Q: The site is a sheet of strands where greasy and aromatic side chains lie among charged ones, so a binder has to cover the former without leaving the latter short of polar partners. It belongs to the small ribosomal subunit protein bS6, from Bacteria candidate phyla, and the binder is a nanobody.

Target sequence: MKKYELMVIYEPALKEEGVKKEISLLKEKISSLKASIVKEDYWGIKDLAYEMEKNTSGYYNLLHVELNPDQINEITLFLRRHKSGVLRFLLTEI

Starting nanobody: DVQLQASGGGSVQAGGSLRLSCVASQNVERFLFVGWYRQVPGSQRERVALIFGRSTRLAGSVEGRFTISRDNAKNSIYLQMNNLKPEDSAVYYCRAFRKKDYWGQGTQVTVSS

Folding the sequences together gives this model.
Amino acid sequence: MKKYELMVIYEPALKEEGVKKEISLLKEKISSLKASIVKEDYWGIKDLAYEMEKNTSGYYNLLHVELNPDQINEITLFLRRHKSGVLRFLLTEI
Amino acid sequence: DVQLQASGGGSVQAGGSLRLSCVASQNVERFLFVGWYRQVPGSQRERVALIFGRSTRLAGSVEGRFTISRDNAKNSIYLQMNNLKPEDSAVYYCRAFRKKDYWGQGTQVTVSS
């Protein structure tokens, strides 16, 4: 098991309620892989440094997770295939 | 391709100050975020400070002691570190992200009691 920081930026059109739902779905996916969520740091809506898909703001959420490196692909594929709501994500080993 | 050059590390006594600099080969305004991370050998890498858009965020352990800033004219990102403690000793890495993730090569900070 290694520790990672997962930053996800969500579309502002989701609104806070929609973002909270998408965060819950991501947490369920992580838990289904028998990974653990150590910490959540929700930043809320913030300005983007540049326009993304015609958005100038986004909702930021950071999760600290413990998972096996083998599980990285499943999480990144989930985020890429989740067609609504995710503007960007970054997974960083910490 | 973006290159980041970190500098300004060194040895200081507890209570002292250092200013880290990171010079980018491109305009630092173009990145989604820029900032600083630190790592002690054998330990996890820790996020220290980020600038994203017009906002900043500091780790709780350094809040009130460290300040992050940037100078777009000089393509530089700075970390002002005041009231340094031995637990701040680490290699400090600057980071910039747009579509790709870029890391500096690190600068060592050593704080003696």
């Amino acid at each position: 098991m290694k520790k990672y920081e997962l930053m996800v930026i969500y579309e502002p059109a989701l609104k806070e309620e929609g973002v909270k739902k998408e965060i819950s779905l991501l947490k369920e996916k992580i838990s289904s892989l028998k990974a653990s969520i150590v910490k959540e740091d929700y930043w809320g809506i913030k300005d983007l440094a540049y326009e993304m898909e015609k958005n100038t703001s986004g909702y930021y959420n950071l999760l600290h997770v413990e998972l096996n490196p083998d599980q990285i692909n499943e999480i990144t594929l989930f985020l890429r295939r989740h067609k609504s709501g995710v503007l960007r994500f970054l997974l960083t080993e910490i | 391709d973006v290159q980041l050059q970190a500098s300004g590390g060194g040895s200081v006594q507890a209570g002292g100050s250092l200013r880290l600099s990171c010079v980018a080969s491109q305009n630092v305004e173009r990145f989604l975020f820029v900032g600083w991370y630190r790592q002690v050998p054998g330990s996890q890498r820790e996020r220290v400070a980020l600038i994203f858009g017009r906002s900043t965020r500091l780790a709780g352990s350094v809040e009130g002691r460290f300040t992050i800033s940037r100078d777009n004219a000089k393509n530089s990102i700075y970390l002002q570190m005041n009231n340094l403690k031995p637990e701040d000793s680490a290699v400090y890495y600057c980071r910039a992200f747009r579509k790709k993730d870029y890391w500096g090569q690190g600068t060592q900070v050593t704080v003696s009691s």

How do the two meet?

A: All structures and binding effects here are computer predictions, not measurements. Numbering runs sequentially along each chain, without an antibody scheme.

The binder's CDR1 loop lies against target M7, I9, Y50, M52 and L90. CDR2 covers target W43 and Y60 and pairs arginines with D41 and D47, while CDR3 reaches Y50, L90 and T92. Framework residues Y37 and R47 engage target E5.

Q: The first trial changes the binder's L to I at position 32, in CDR1. What happens?

A: It is predicted to destabilize the complex, so the starting design remains the running best. L32 nestles against target I9, Y50 and M52, whereas the variant cannot be placed reliably. Isoleucine branches closer to the backbone and may fit poorly, but there are no dependable contacts to confirm that.

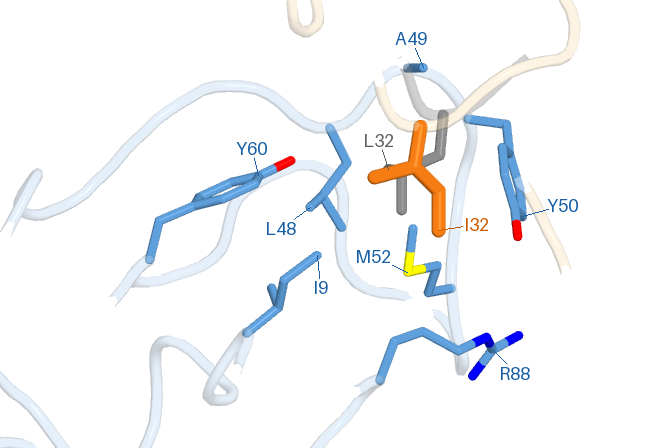
L to I at position 32 near target I9, Y50 and M52, with the old side chain gray, the new one orange and target residues blue. Dashes in these pictures mark polar contacts in a single prediction; the description keeps to bonds found in a majority of the models.

Q: What about F to Y at position 97, in CDR3?

A: This substitution is predicted to stabilize the complex and is carried forward. Both rings rest on target L90. The added hydroxyl finds no evident partner, so the contacts leave the gain unexplained.

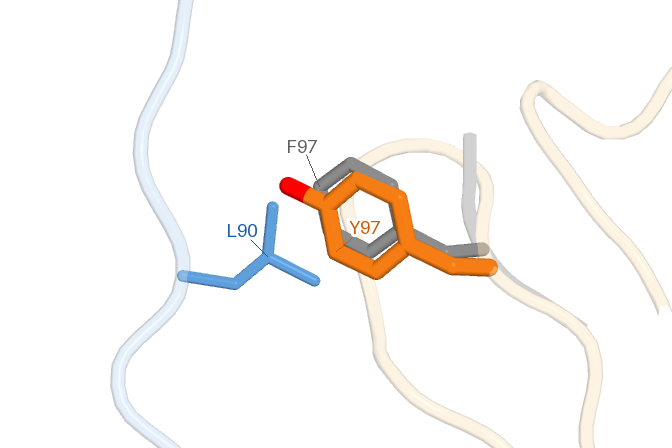
F to Y at position 97, beside target L90.

Q: And V to L at position 34, R to K at position 54 and K to S at position 99, together?

A: The trio is predicted to stabilize the complex and joins the running best. Position 34 has no lasting contact with either side chain. In CDR2, R54 by now only grazes target D47, as does K54, and in CDR3, S99 gives up a faint touch on target Y50.

Elsewhere, binder L32 gains contact with target R88 and binder F33 with target Y60, while binder R47 loses its salt bridge to target D41. The benefit may be indirect, and no single substitution can be credited.

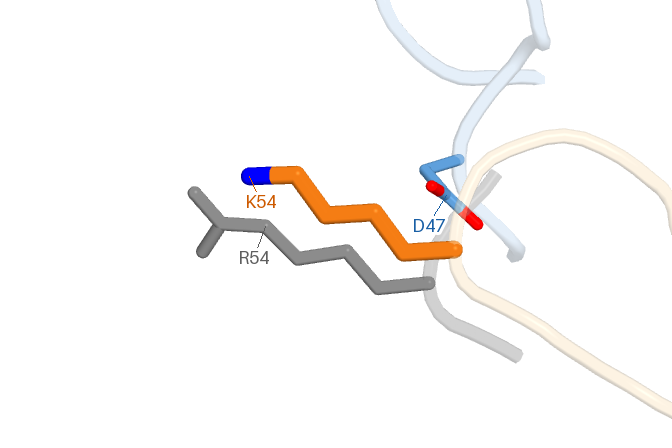
R to K at position 54, near target D47.

Q: How does a trial with L to E at position 32, F to L at position 33 and D to N at position 101 fare?

A: Together they are predicted to stabilize the complex, and all three are kept. The pose shifts. Binder E32 trades leucine's contacts with target I9, Y50, M52 and R88 for a salt bridge to R88. The smaller L33 keeps target L90 but lets go of M7 and Y60. In CDR3, N101 hydrogen-bonds to the backbone of target E93, where aspartate had no stable contact.

Binder R47 also regains its bridge to target D41. The new polar pairings plausibly outweigh the lost packing, though this trial cannot separate their contributions.

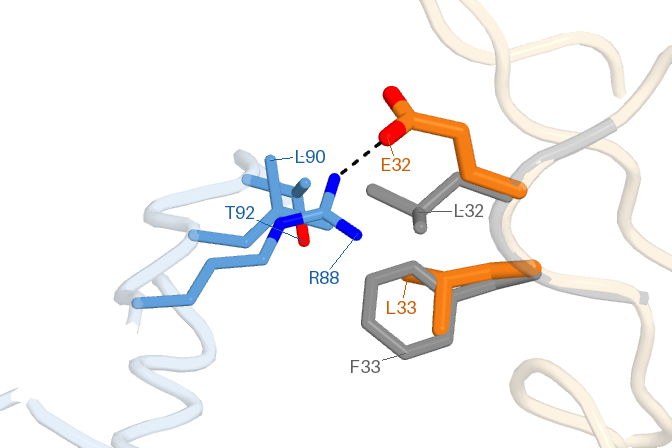
L to E at position 32 and F to L at position 33 near target R88, L90 and T92, with the old binder laid onto the new pose.

Q: What does R to Y at position 57, in CDR2, do?

A: It is predicted to destabilize the complex strongly, and R57 stays. Arginine forms a salt bridge with target D41, hydrogen-bonds to the backbone of Y42 and lies against W43, albeit near the like-charged K46. Tyrosine still touches W43 and hydrogen-bonds to D41, but the charge pair and the backbone bond disappear, which probably accounts for the loss.

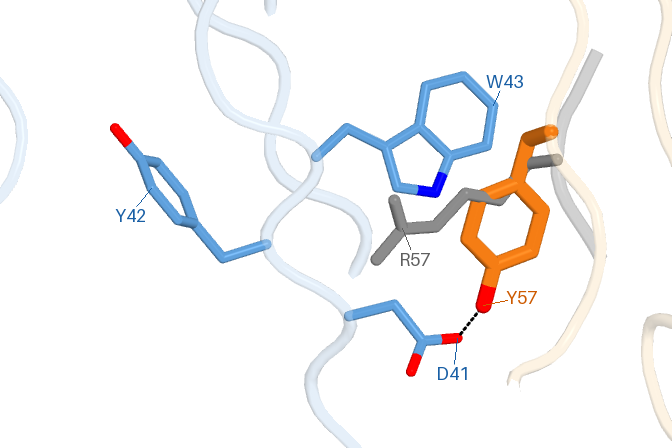
R to Y at position 57, with target D41, Y42 and W43.

Q: Next come F to L at position 52, K to W at position 54 and N to A at position 101. What is the result?

A: The set is predicted to destabilize the complex severely and is dropped. In the running best, binder F52 in CDR2 spans target M7, I9, W43 and Y60, binder K54 leans on target A49, and binder N101 bonds to the backbone of target E93. The variant yields no trustworthy pose. A smaller side chain at 52, added bulk at 54 or the missing amide at 101 could each be responsible.

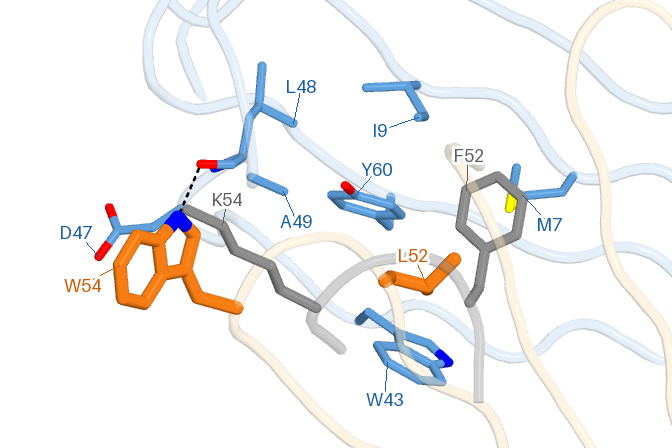
F to L at position 52 and K to W at position 54, near target M7, I9, W43, A49 and Y60.

Q: And N to D at position 101 on its own?

A: Restoring aspartate is predicted to destabilize the complex, so N101 remains. The hydrogen bond to the backbone of target E93 gives way to glancing contact with T92 and E93, and binder L33 loses target L90. Asparagine can donate a hydrogen bond, whereas aspartate cannot and brings a negative charge toward a glutamate. This suggests that N101 contributed to the earlier three-part gain.

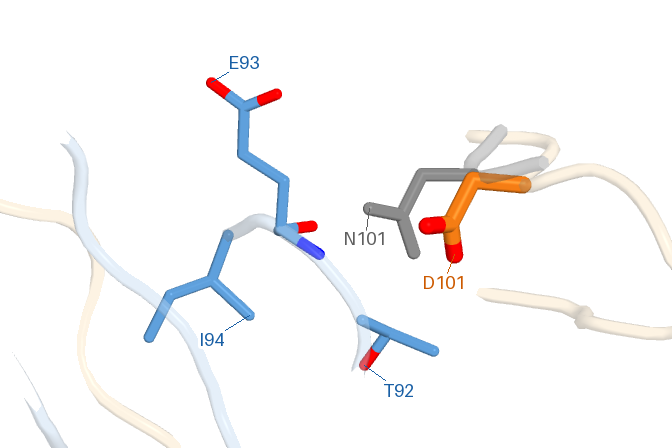
N to D at position 101, beside target T92, E93 and I94.

Q: What comes of R to S at position 57?

A: Serine is predicted to destabilize the complex and is not kept. It hydrogen-bonds to target D41 and W43 and still touches the tryptophan, but lacks arginine's salt bridge and its bond to the backbone of target Y42. Neutral hydrogen bonds appear to be an incomplete replacement.

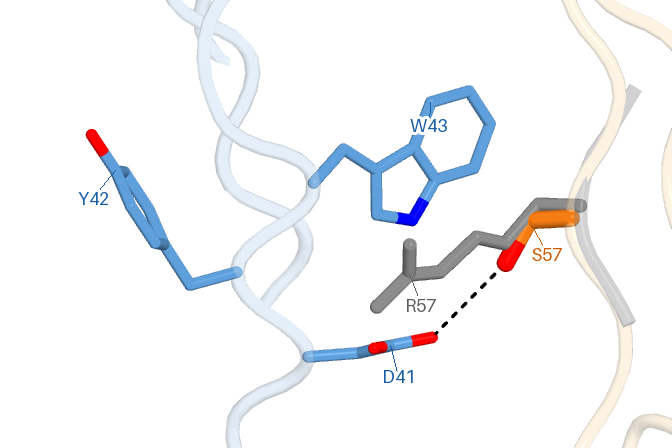
R to S at position 57, with target D41, Y42 and W43.

Q: Take L to Y at position 50, S to N at position 55 and R to W at position 57, all in CDR2. What follows?

A: The combination is predicted to destabilize the complex greatly, leaving the running best unchanged. Binder Y50 keeps leucine's contact with target W43, reaches L62 and hydrogen-bonds to E5. Binder N55 meets target K46 and bonds to the backbone of D47, where serine only skimmed the surface. Binder W57 lies against target D41 and W43 without arginine's polar bonds. That loss may outweigh the additions, although the blame cannot be divided.

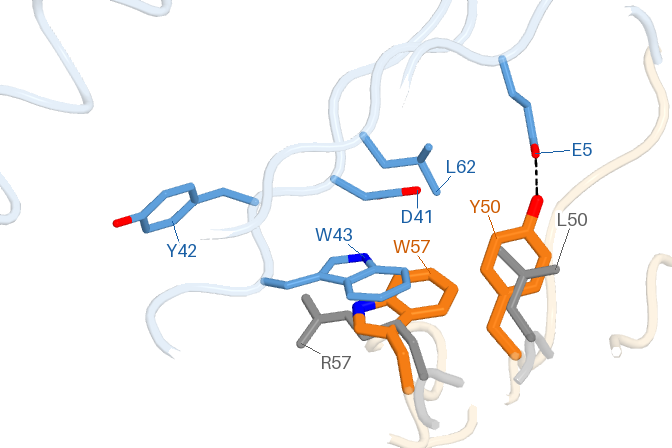
R to W at position 57 and L to Y at position 50, with target E5, D41, Y42, W43 and L62.

Q: What about E to F at position 32, L to R at position 50 and Y to P at position 97?

A: These are predicted to destabilize the complex sharply, and none is retained. Beforehand, binder E32 pairs with target R88, binder L50 rests on target W43, and binder Y97 covers target L90 and T92. Afterwards, no dependable arrangement emerges. Removing a charge pair, placing a charge at a hydrophobic contact and constraining the backbone with proline are all possible causes.

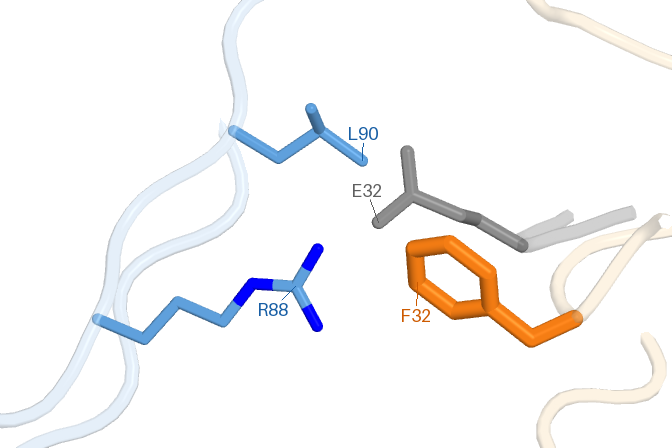
E to F at position 32 near target R88 and L90, with the variant laid onto the earlier design's pose.

Q: How does F to Y at position 52 compare?

A: It is predicted to leave the complex about as stable as before, so F52 stays. Tyrosine keeps target M7, I9 and Y60, and exchanges W43 for A49 and L90. Elsewhere, binder S55 gains a bond to the backbone of target D47, while binder R47 loses a salt bridge to target E5. The changes seem to cancel, with either ring suiting this largely nonpolar patch.

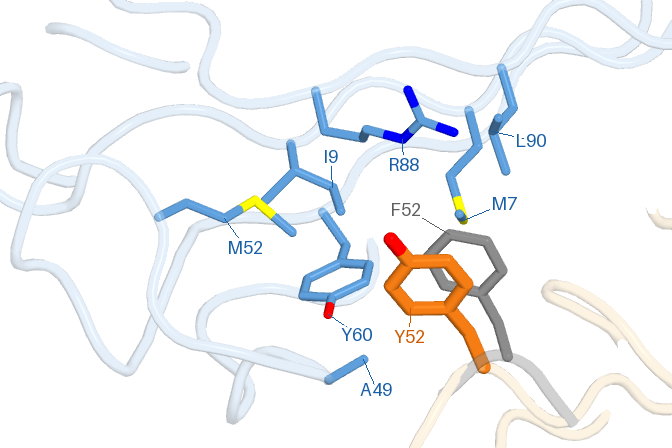
F to Y at position 52, among target M7, I9, A49, Y60 and L90.

Q: And S to A at position 55?

A: Alanine is predicted to stabilize the complex and enters the running best. Serine only brushes target W43, K46, D47 and Y60, whereas alanine settles against W43, K46 and Y60. A methyl group probably suits those rings and the lysine's hydrocarbon stem better than a hydroxyl does. Binder R57 also gains packing with target D41 and is no longer close to the positive charge of target K46.

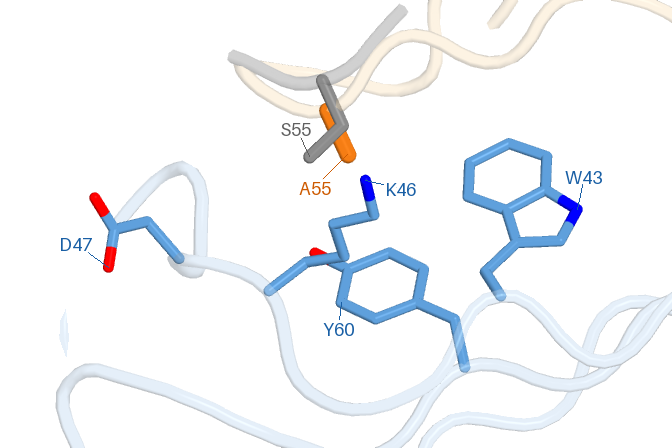
S to A at position 55, with target W43, K46, D47 and Y60.

Q: What happens with L to I at position 50, G to N at position 53 and R to V at position 57?

A: This group is predicted to destabilize the complex heavily and is set aside. Binder I50 adds target M7 to the W43 contact. Where glycine scarcely reached target A49, binder N53 makes a backbone-to-backbone bond with it, touches target M52 and hydrogen-bonds to R88.

Binder V57, however, keeps only target W43, and binder F52 and A55 both lose that ring. Losing arginine's bonds is a likely cause, though it is not isolated here.

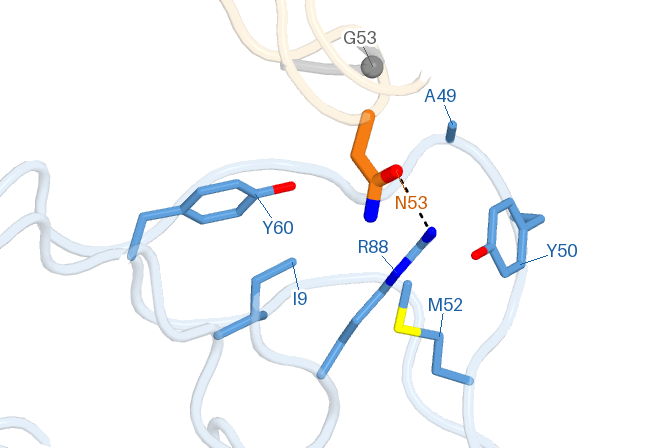
G to N at position 53, near target A49, M52 and R88.

Q: What is the effect of L to E at position 58, in CDR2?

A: The substitution is predicted to stabilize the complex and is carried forward. Neither side chain makes sustained contact with the target. Binder R47 gains packing with target D41, and binder F52 with target R88, so the effect may be indirect, but the contacts do not reveal how it arises.

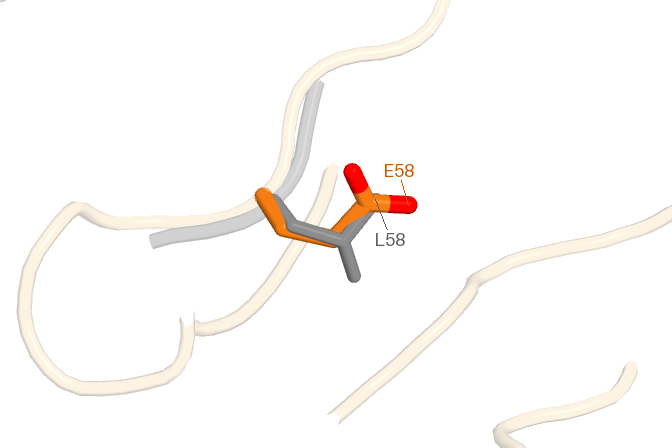
L to E at position 58, with no target residue close enough to be drawn.

Q: And Y to N at position 97?

A: The complex is predicted to be roughly as stable as before, and Y97 stays. Tyrosine lies against target L90 and T92, which asparagine hardly reaches. Binder L33 also loses target L90, and binder F52 loses target R88. The contacts do not explain why this costs so little, but a ring at 97 appears dispensable.

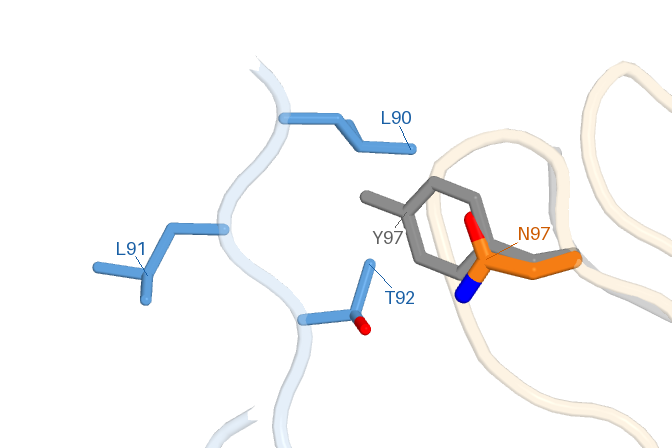
Y to N at position 97, beside target L90, L91 and T92.

Q: What does R to L at position 57 do?

A: Leucine is predicted to destabilize the complex by a wide margin, so the running best stands. It touches target W43 but gives up arginine's links to D41 and the Y42 backbone, and binder F52 loses target W43 and L90. Hydrophobic contact alone seems insufficient here.

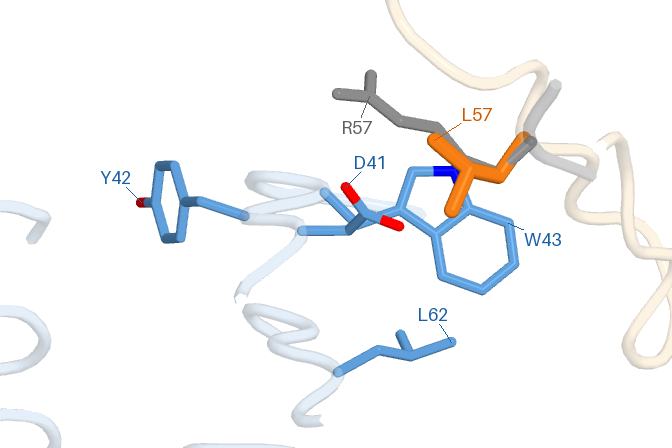
R to L at position 57, with target D41, Y42, W43 and L62.

Q: Which design is best overall?

A: The one reached with L to E at position 58. It also carries E32, L33, L34, K54, A55, Y97, S99 and N101. Its interface is modelled with confidence, and it is predicted to form a far more stable complex than the starting design.

Final nanobody: DVQLQASGGGSVQAGGSLRLSCVASQNVERFELLGWYRQVPGSQRERVALIFGKATREAGSVEGRFTISRDNAKNSIYLQMNNLKPEDSAVYYCRAYRSKNYWGQGTQVTVSS

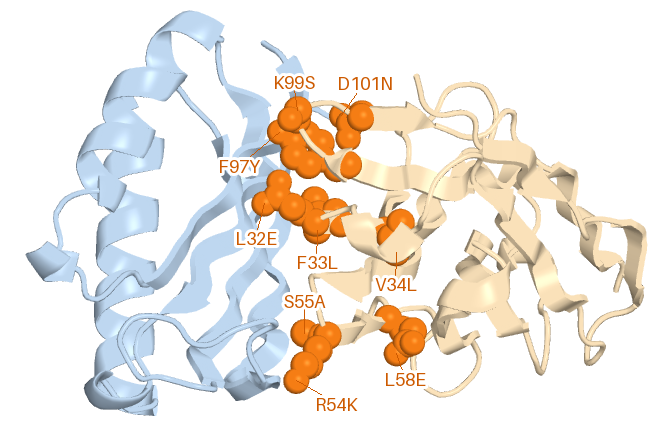
The whole final complex, with the target pale blue, the binder pale orange and the side chains that differ from the start as orange spheres.

Q: What does this target want from a binder?

A: The predictions favor a nonpolar center with well-matched polar partners around it. At the center, binder position 52 takes an aromatic ring over target M7, I9 and Y60, with L50 and a small, nonpolar A55 against target W43. Binder L33 and Y97 cover target L90, although asparagine serves about as well at 97.

Among the polar partners, the clearest preference is for arginine at binder position 57, which engages target D41, the Y42 backbone and W43 at once. Asparagine is favored over aspartate at 101, facing the backbone of target E93. Binder E32 pairs with target R88, though it is never tested alone, and binder Y37, R47 and R95 engage target E5 or D41 without being varied. Glutamate is favored over leucine at 58 for reasons that remain unclear.

The predictions argue against a neutral residue at 57, aspartate at 101 and isoleucine in place of leucine at 32. They also suggest that extra contacts nearby do not make up for losing the arginine's bonds.